# A minibinder against DNA polymerase III subunit beta

The target is DNA polymerase III subunit beta from Hyphomicrobiales, possibly a single domain of it: MTTTSASLKPRSRAEVLDRLRSEADAVKALGVTSLYLFGSALRDEIGPASDVDVFVDYDPQGPFNAFDLVAAKRHLEEQLGVRVDLTTRRGLHPLIRAEVEKTALRVF

The starting binder has 76 residues: MKRRKYRKFRGKFFLIFLEKFQRRFPKKFEKYGVKIEKKGEITTEDLDEMLSDIGPSEFLKLLEEVLEEEERRRRR

Predicted structure:
């Protein structure tokens, strides 16, 4: 009864972090330079309906575009087995950006 | 001057994007889409601004629909 971690819902912040770190090379290949975890998964409040909240950086001088965000989101959802709410650092809502930047956990 | 900054969101994806953006978010289209339509491109600054205002969930869903529509047109 061995299962891969990619097909099971993560049950903790540590498991979310491990899965996100395992995907670093694939996500970087899409043009992402760093990835941060925030929100309920950071607070270890992962439930059946919870999204994993992340924001990313990218090289603004590079080829990254909006569809690379979609590709990153889809890849992470497939590998993590949960919905992923993905945005960029500047795509964070202005009212929460400073707080999120201070408290987010850098995955890579 | 080679000031081509980045790969631009253009061509048939751009036209599909404008059509779906206007239909799905008519008020946001007035705010962002009309100017983007006149420019003929979506910059990373435009991307970040739309993400921060519209929200990543709704905006990326729009982009997913654009990709799916282009794929449907290609397979037919």
């Amino acid at each position: 009864m061995t299962t891969t971690s990619a097909s099971l819902k993560p049950r903790s912040r540590a498991e979310v972090l491990d899965r996100l770190r395992s995907e670093a090379d694939a996500v970087k290949a899409l043009g992402v330079t760093s990835l941060y975890l925030f929100g309920s998964a950071l607070r270890d409040e992962i439930g059946p309906a919870s999204d994993v909240d992340v924001f990313v950086d990218y090289d603004p001088q590079g080829p990254f575009n909006a569809f690379d965000l979609v590709a990153a989101k889809r890849h992470l959802e497939e590998q993590l087995g949960v919905r992923v709410d993905l945005t960029t650092r500047r795509g964070l809502h202005p009212l929460i950006r400073a707080e999120v930047e201070k408290t987010a956990l850098r995955v890579f | 001057m080679k000031r081509r900054k980045y790969r631009k969101f253009r061509g048939k994806f751009f036209l599909i994007f404008l059509e779906k953006f206007q239909r799905r978010f008519p008020k946001k289209f007035e705010k962002y889409g009309v100017k983007i339509e006149k420019k003929g491109e979506i910059t990373t600054e435009d991307l970040d601004e739309m993400l921060s205002d519209i929200g990543p969930s709704e905006f990326l869903k729009l982009l997913e629909e654009v990709l799916e529509e282009e794929e449907r047109r290609r397979r037919r």

The target site has a hydrophobic helical patch (A66, F67, L69, V70), bordered by basic K73 and R74, a strand from D85 to T88, and Y58 and G91. The binder meets it mainly through helix 3 (positions 44 to 52 at the interface) and helix 4 (56 to 68). All structures and binding effects here are computed, not measured. Each step mutates the current lead, initially the starting binder.

## Step 1: D48->W + L51->H

This variant is predicted to bind far worse. Binder D48 hydrogen-bonds to target Y58 and T88; tryptophan trades those bonds for broad packing and a bond to target F64's backbone. Histidine only grazes target T88 and G91, where leucine packed. The added bulk apparently cannot repay these losses, and the lead stands.

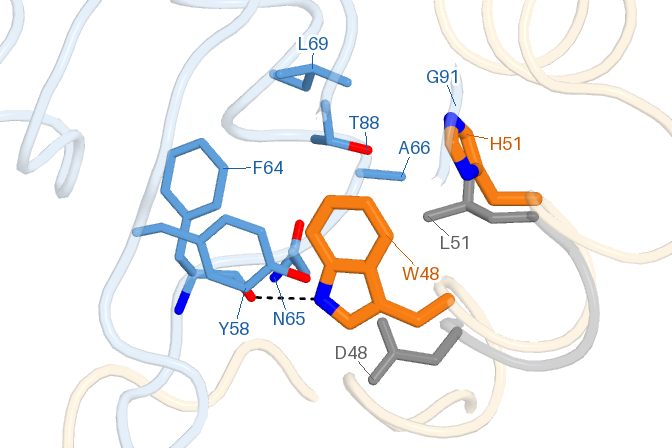
D48->W + L51->H near target Y58, F64, T88 and G91, with the old binder laid onto the new pose (old side chains gray, new orange, target blue). The close-ups each come from a single predicted structure, whose polar contacts are dashed; some don't hold up in repeat predictions, and the text doesn't count them.

## Step 2: T44->N + S57->R

The modelled variant binds more tightly than the current lead and replaces it. Asparagine keeps threonine's packing on target Y58 and adds a hydrogen bond to the F64 backbone. In helix 4, arginine reaches a salt bridge with target D51, though it nears the like charge of target R83. Either new polar link could explain the gain.

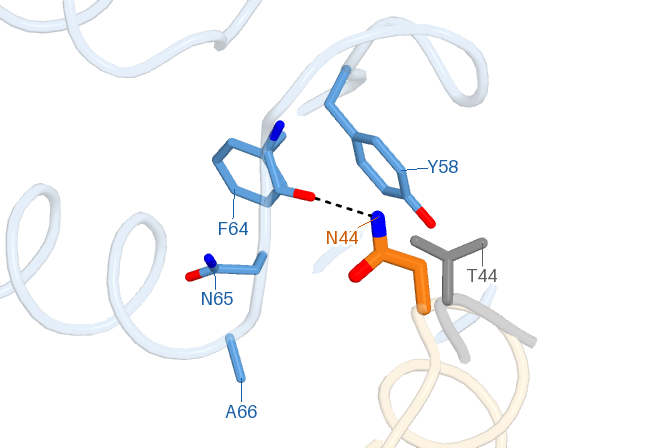
T44->N beside target Y58 and F64.

## Step 3: K2->S + S52->A

In this binder, the pair leaves predicted binding essentially unchanged and is not kept. Position 2 hardly meets the target. Alanine preserves serine's packing and main-chain hydrogen bond with target G91, suggesting that the hydroxyl is dispensable.

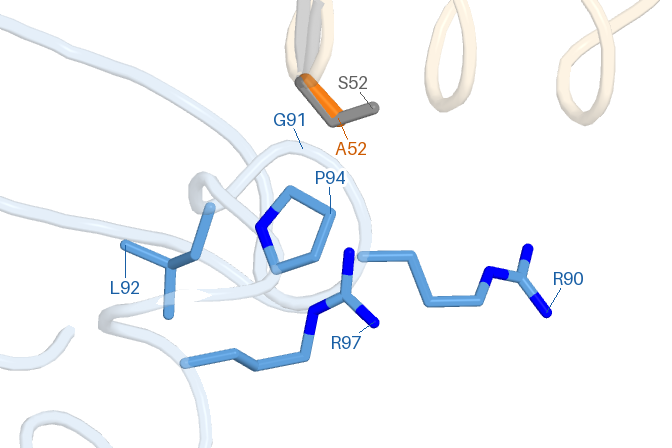
S52->A beside target G91.

## Step 4: K5->R + L51->H + E64->A + L67->S

These mutations seem to hurt predicted binding severely, leaving no reliable complex. K5 had no stable contact, but binder L51 lay against target L69, T88 and G91, E64 paired with target K73, and L67 covered target F67 and V70. Losing nonpolar surface and a salt bridge together is a plausible cause.

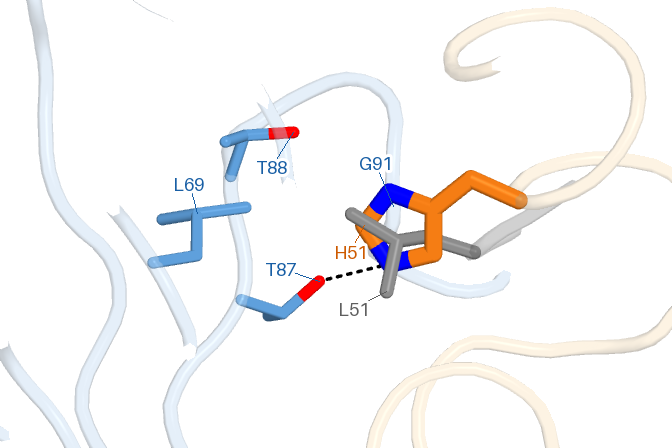
L51->H with target L69, T88 and G91.

## Step 5: N44->Y + L67->M

The variant probably binds far worse, according to the prediction. Yet tyrosine keeps asparagine's partners, target Y58 and F64, and adds P60 and the G62 backbone, while methionine covers target F67 and V70 as leucine did. The contacts do not explain the drop.

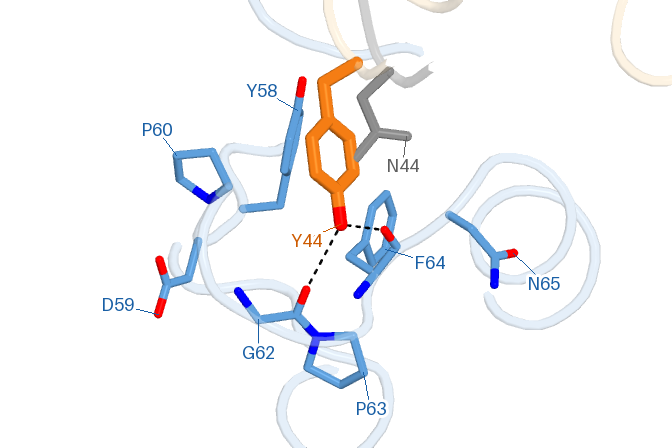
N44->Y with target Y58, P60, G62 and F64.

## Step 6: S52->Q + E68->R

This variant is expected to bind less tightly than the current lead. Glutamine reaches target P94 and the R90 backbone but gives up the main-chain bond to G91. The charge reversal at binder position 68 ends the salt bridge with target R74. Either change could be responsible.

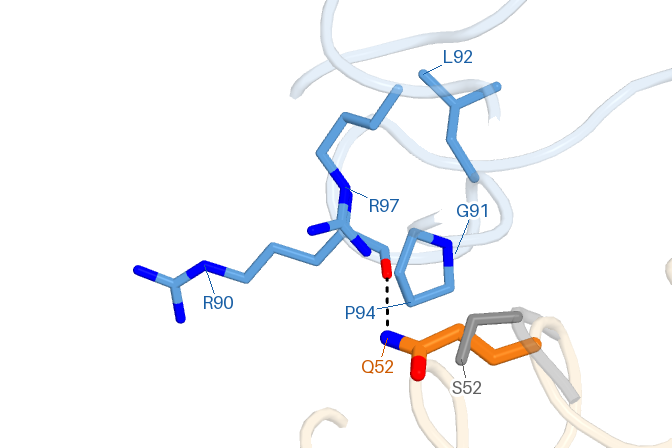
S52->Q with target R90, G91 and P94.

## Step 7: K5->L + R7->Q + F9->M + L60->R

Here the mutations sharply reduce predicted binding, and no dependable pose emerges. Binder R7 had touched target P63, and F9 target A66 and F67. Binder L60 sat among target L69, K73 and L86, where arginine would bring positive charge into nonpolar packing beside a lysine. That makes it a suspect, though it is not tested alone.

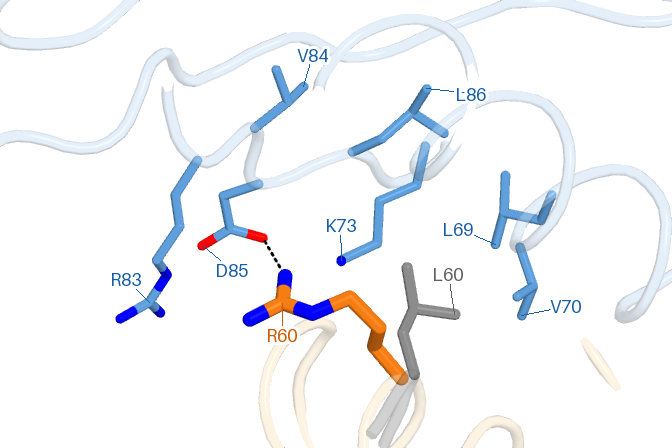
L60->R with target L69, K73 and L86.

## Step 8: L67->I + E68->I

The pair seems neutral in the prediction, and the lead stands. Binder I67 retains target F67 but loses V70, and binder Y6 now touches F67. The salt bridge from position 68 to target R74 disappears without evident cost, so its loss alone probably does not explain step 6.

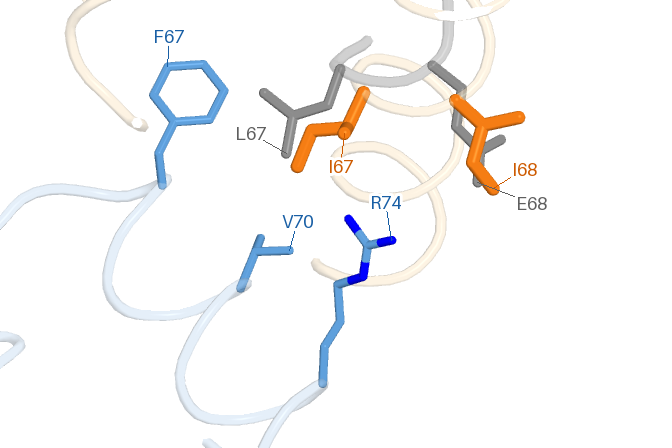
L67->I + E68->I with target F67, V70 and R74.

## Step 9: F9->M + L47->Q

The modelled variant binds about equally well and is set aside. Methionine keeps target F67 but releases A66. Glutamine loses leucine's contact with target L69, while packing on N65 and A66 and hydrogen-bonding to the A66 backbone. That bond may offset the lost nonpolar contact.

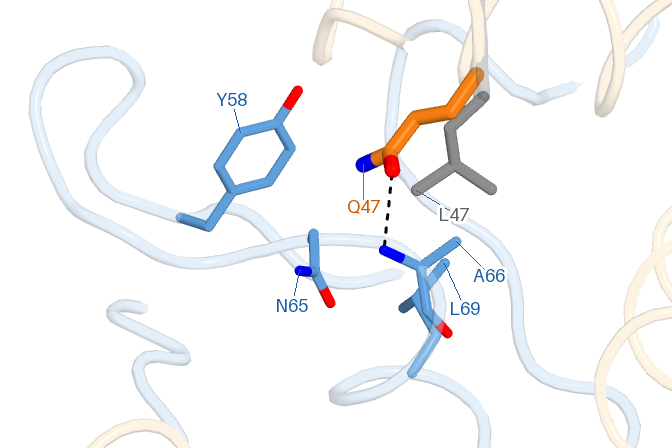
L47->Q with target N65, A66 and L69.

## Step 10: K2->S + R4->Y + F13->L + P56->S

This variant is predicted to bind more tightly and becomes the current lead. Tyrosine brings a previously unengaged loop position onto target L30, D68 and A71. Serine keeps proline's contact with target T87 and adds a hydrogen bond to D85. Binder L13 still meets target F67, and S2 stays free. Positions 4 and 56 are the likeliest contributors, although neither is isolated.

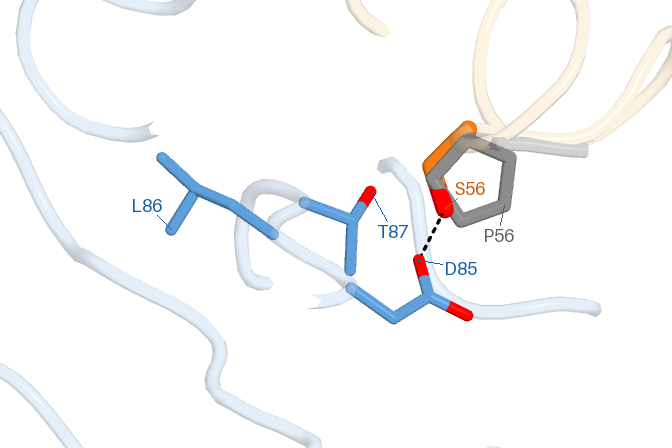
P56->S with target D85 and T87.

## Step 11: Y4->R + K8->F + S56->H + L67->R

In this binder, the combination reduces computed binding. Arginine at 4 abandons target L30, D68 and A71, and histidine keeps target T87 but loses the bond to D85. Binder F8 gains contact with target F67, which binder R67 also touches. Undoing the new contacts of step 10 may explain the decline.

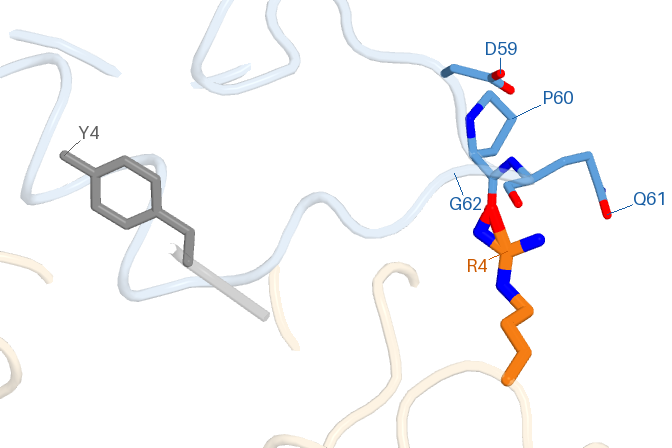
Y4->R near target Q61 and G62, with the old binder laid onto the new pose.

## Step 12: Y4->F + D48->H

These mutations appear neutral for predicted binding and are not kept. Phenylalanine retains only target A71. Histidine preserves aspartate's hydrogen bonds to target Y58 and T88, unlike tryptophan in step 1. Those bonds may therefore matter more than the negative charge.

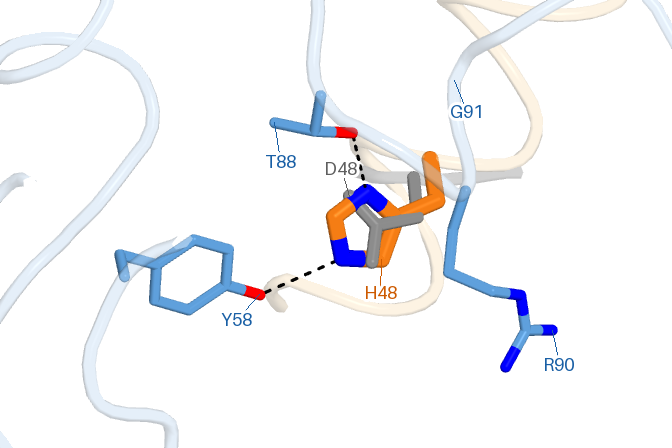
D48->H with target Y58, T88 and R90.

## Step 13: K8->Y + D48->K + L51->N + E64->V

The variant is expected to bind far worse, with no credible pose. Binder K8 was peripheral. However, lysine at 48 would place positive charge near target R90, asparagine makes the packing position 51 polar, and valine cannot pair with target K73. Any of these could contribute.

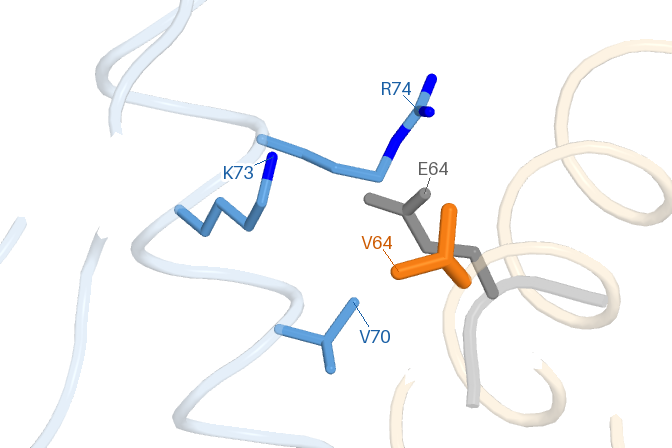
E64->V with target V70, K73 and R74.

## Step 14: L47->V + D48->W + L51->N + S56->N

This variant is predicted to bind much less tightly than the current lead, and its placement is uncertain. The replaced residues packed on target A66, L69 and G91 and hydrogen-bonded to Y58, T88 and D85. Positions 48 and 51 again change together, so their effects remain entangled.

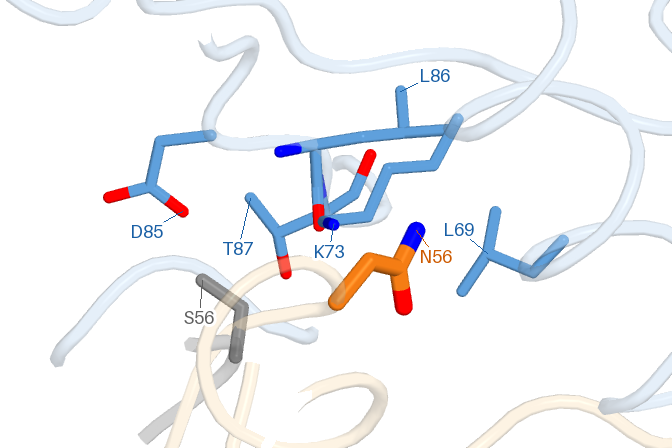
S56->N near target D85 and T87, with the variant laid onto the earlier design's pose.

## Step 15: N44->R + L47->A + L51->I + S52->N

Together these greatly reduce modelled binding. Arginine exchanges the bond to target F64 for bonds to the P60 and G62 backbone. Alanine scarcely reaches target A66, isoleucine loses L69 and T88, and asparagine shifts from G91 to L92 and P94. Helix 3 appears less well seated, although position 51 remains hydrophobic.

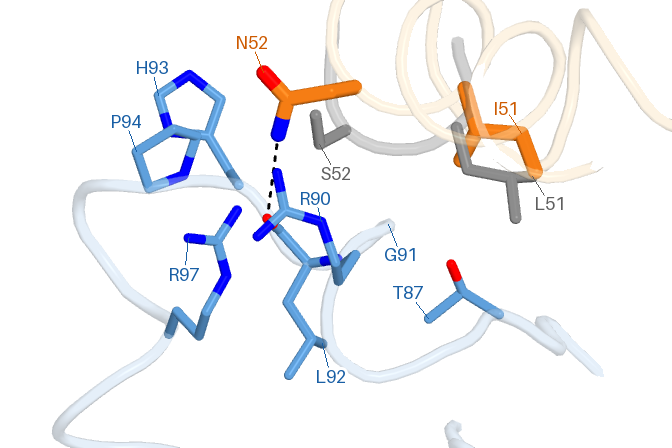
S52->N + L51->I with target G91, L92 and P94.

## Step 16: S56->L + E64->W

The pair seems very damaging to predicted binding, and no trustworthy complex forms. Leucine cannot supply serine's hydrogen bond to target D85, nor tryptophan the salt bridge to target K73. Proline at 56 also lacked that bond yet docked, pointing tentatively to added bulk or the lost charge.

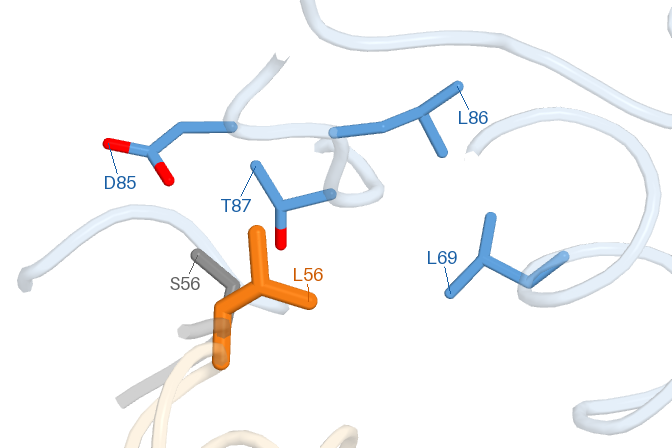
S56->L with target D85 and T87.

## Step 17: F9->L + L51->A

The computed variant binds far worse. Leucine at 9 no longer holds target A66 or F67, and alanine at 51 only brushes target G91, leaving L69 and T88. Binder Y4 and R7 also lose packing. Both new side chains may be too short to fill their places.

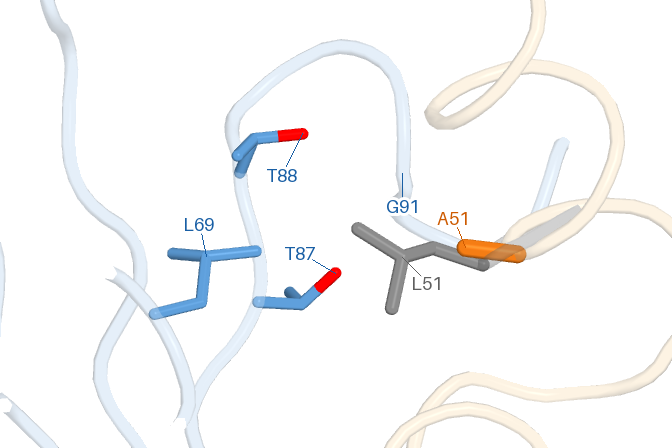
L51->A with target L69, T88 and G91.

## Step 18: M1->N + L47->M

This variant is predicted to bind more tightly and becomes the current lead. Position 1 has no lasting contact before or after. Methionine keeps target A66 and extends to Y58, so its longer, flexible side chain is the likelier cause.

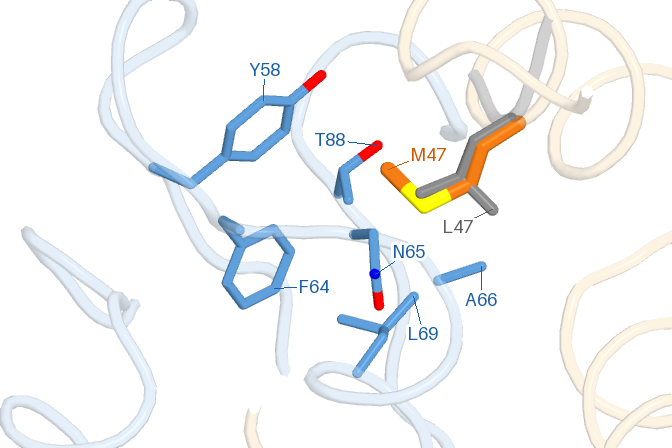
L47->M with target Y58 and A66.

## The final design

The best design overall comes from step 18: NSRYKYRKFRGKLFLIFLEKFQRRFPKKFEKYGVKIEKKGEITNEDMDEMLSDIGSREFLKLLEEVLEEEERRRRR

It carries M1->N + K2->S + R4->Y + F13->L + T44->N + L47->M + P56->S + S57->R. Its modelled interface is confident, and it is predicted to bind far better than the starting binder.

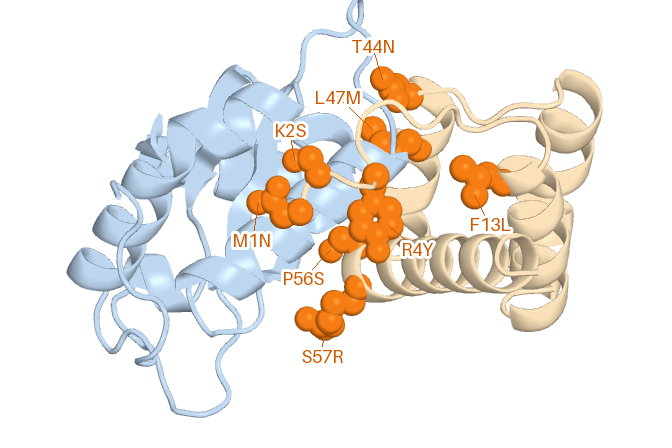
The final complex, with the target pale blue, the binder pale orange and side chains that differ from the start as orange spheres.

## What the target wants

The predictions favor nonpolar cover over the target's helical patch: binder F9, L13, L63, V66 and L67 around target F67, and binder L60 against target L69 and K73. An aromatic residue at binder position 4 adds contact with target A71.

In helix 3, they favor asparagine at 44 to bond with the target backbone, methionine at 47 spanning target Y58 and A66, and aspartate or histidine at 48 to bond with target Y58 and T88. Leucine suits position 51, and a small residue at 52 keeps the main-chain bond to target G91.

In helix 4, they favor polar partners: S56 for target D85, R57 for target D51 and D85, and E64 for target K73 and R74. Binder E68 appears less important.

The predictions argue against replacing binder L51 or E64, placing bulky residues at 44, 52 or 56, and using tryptophan or lysine at 48 or arginine at 60. Each such variant also carries other mutations, so these cautions remain inferences.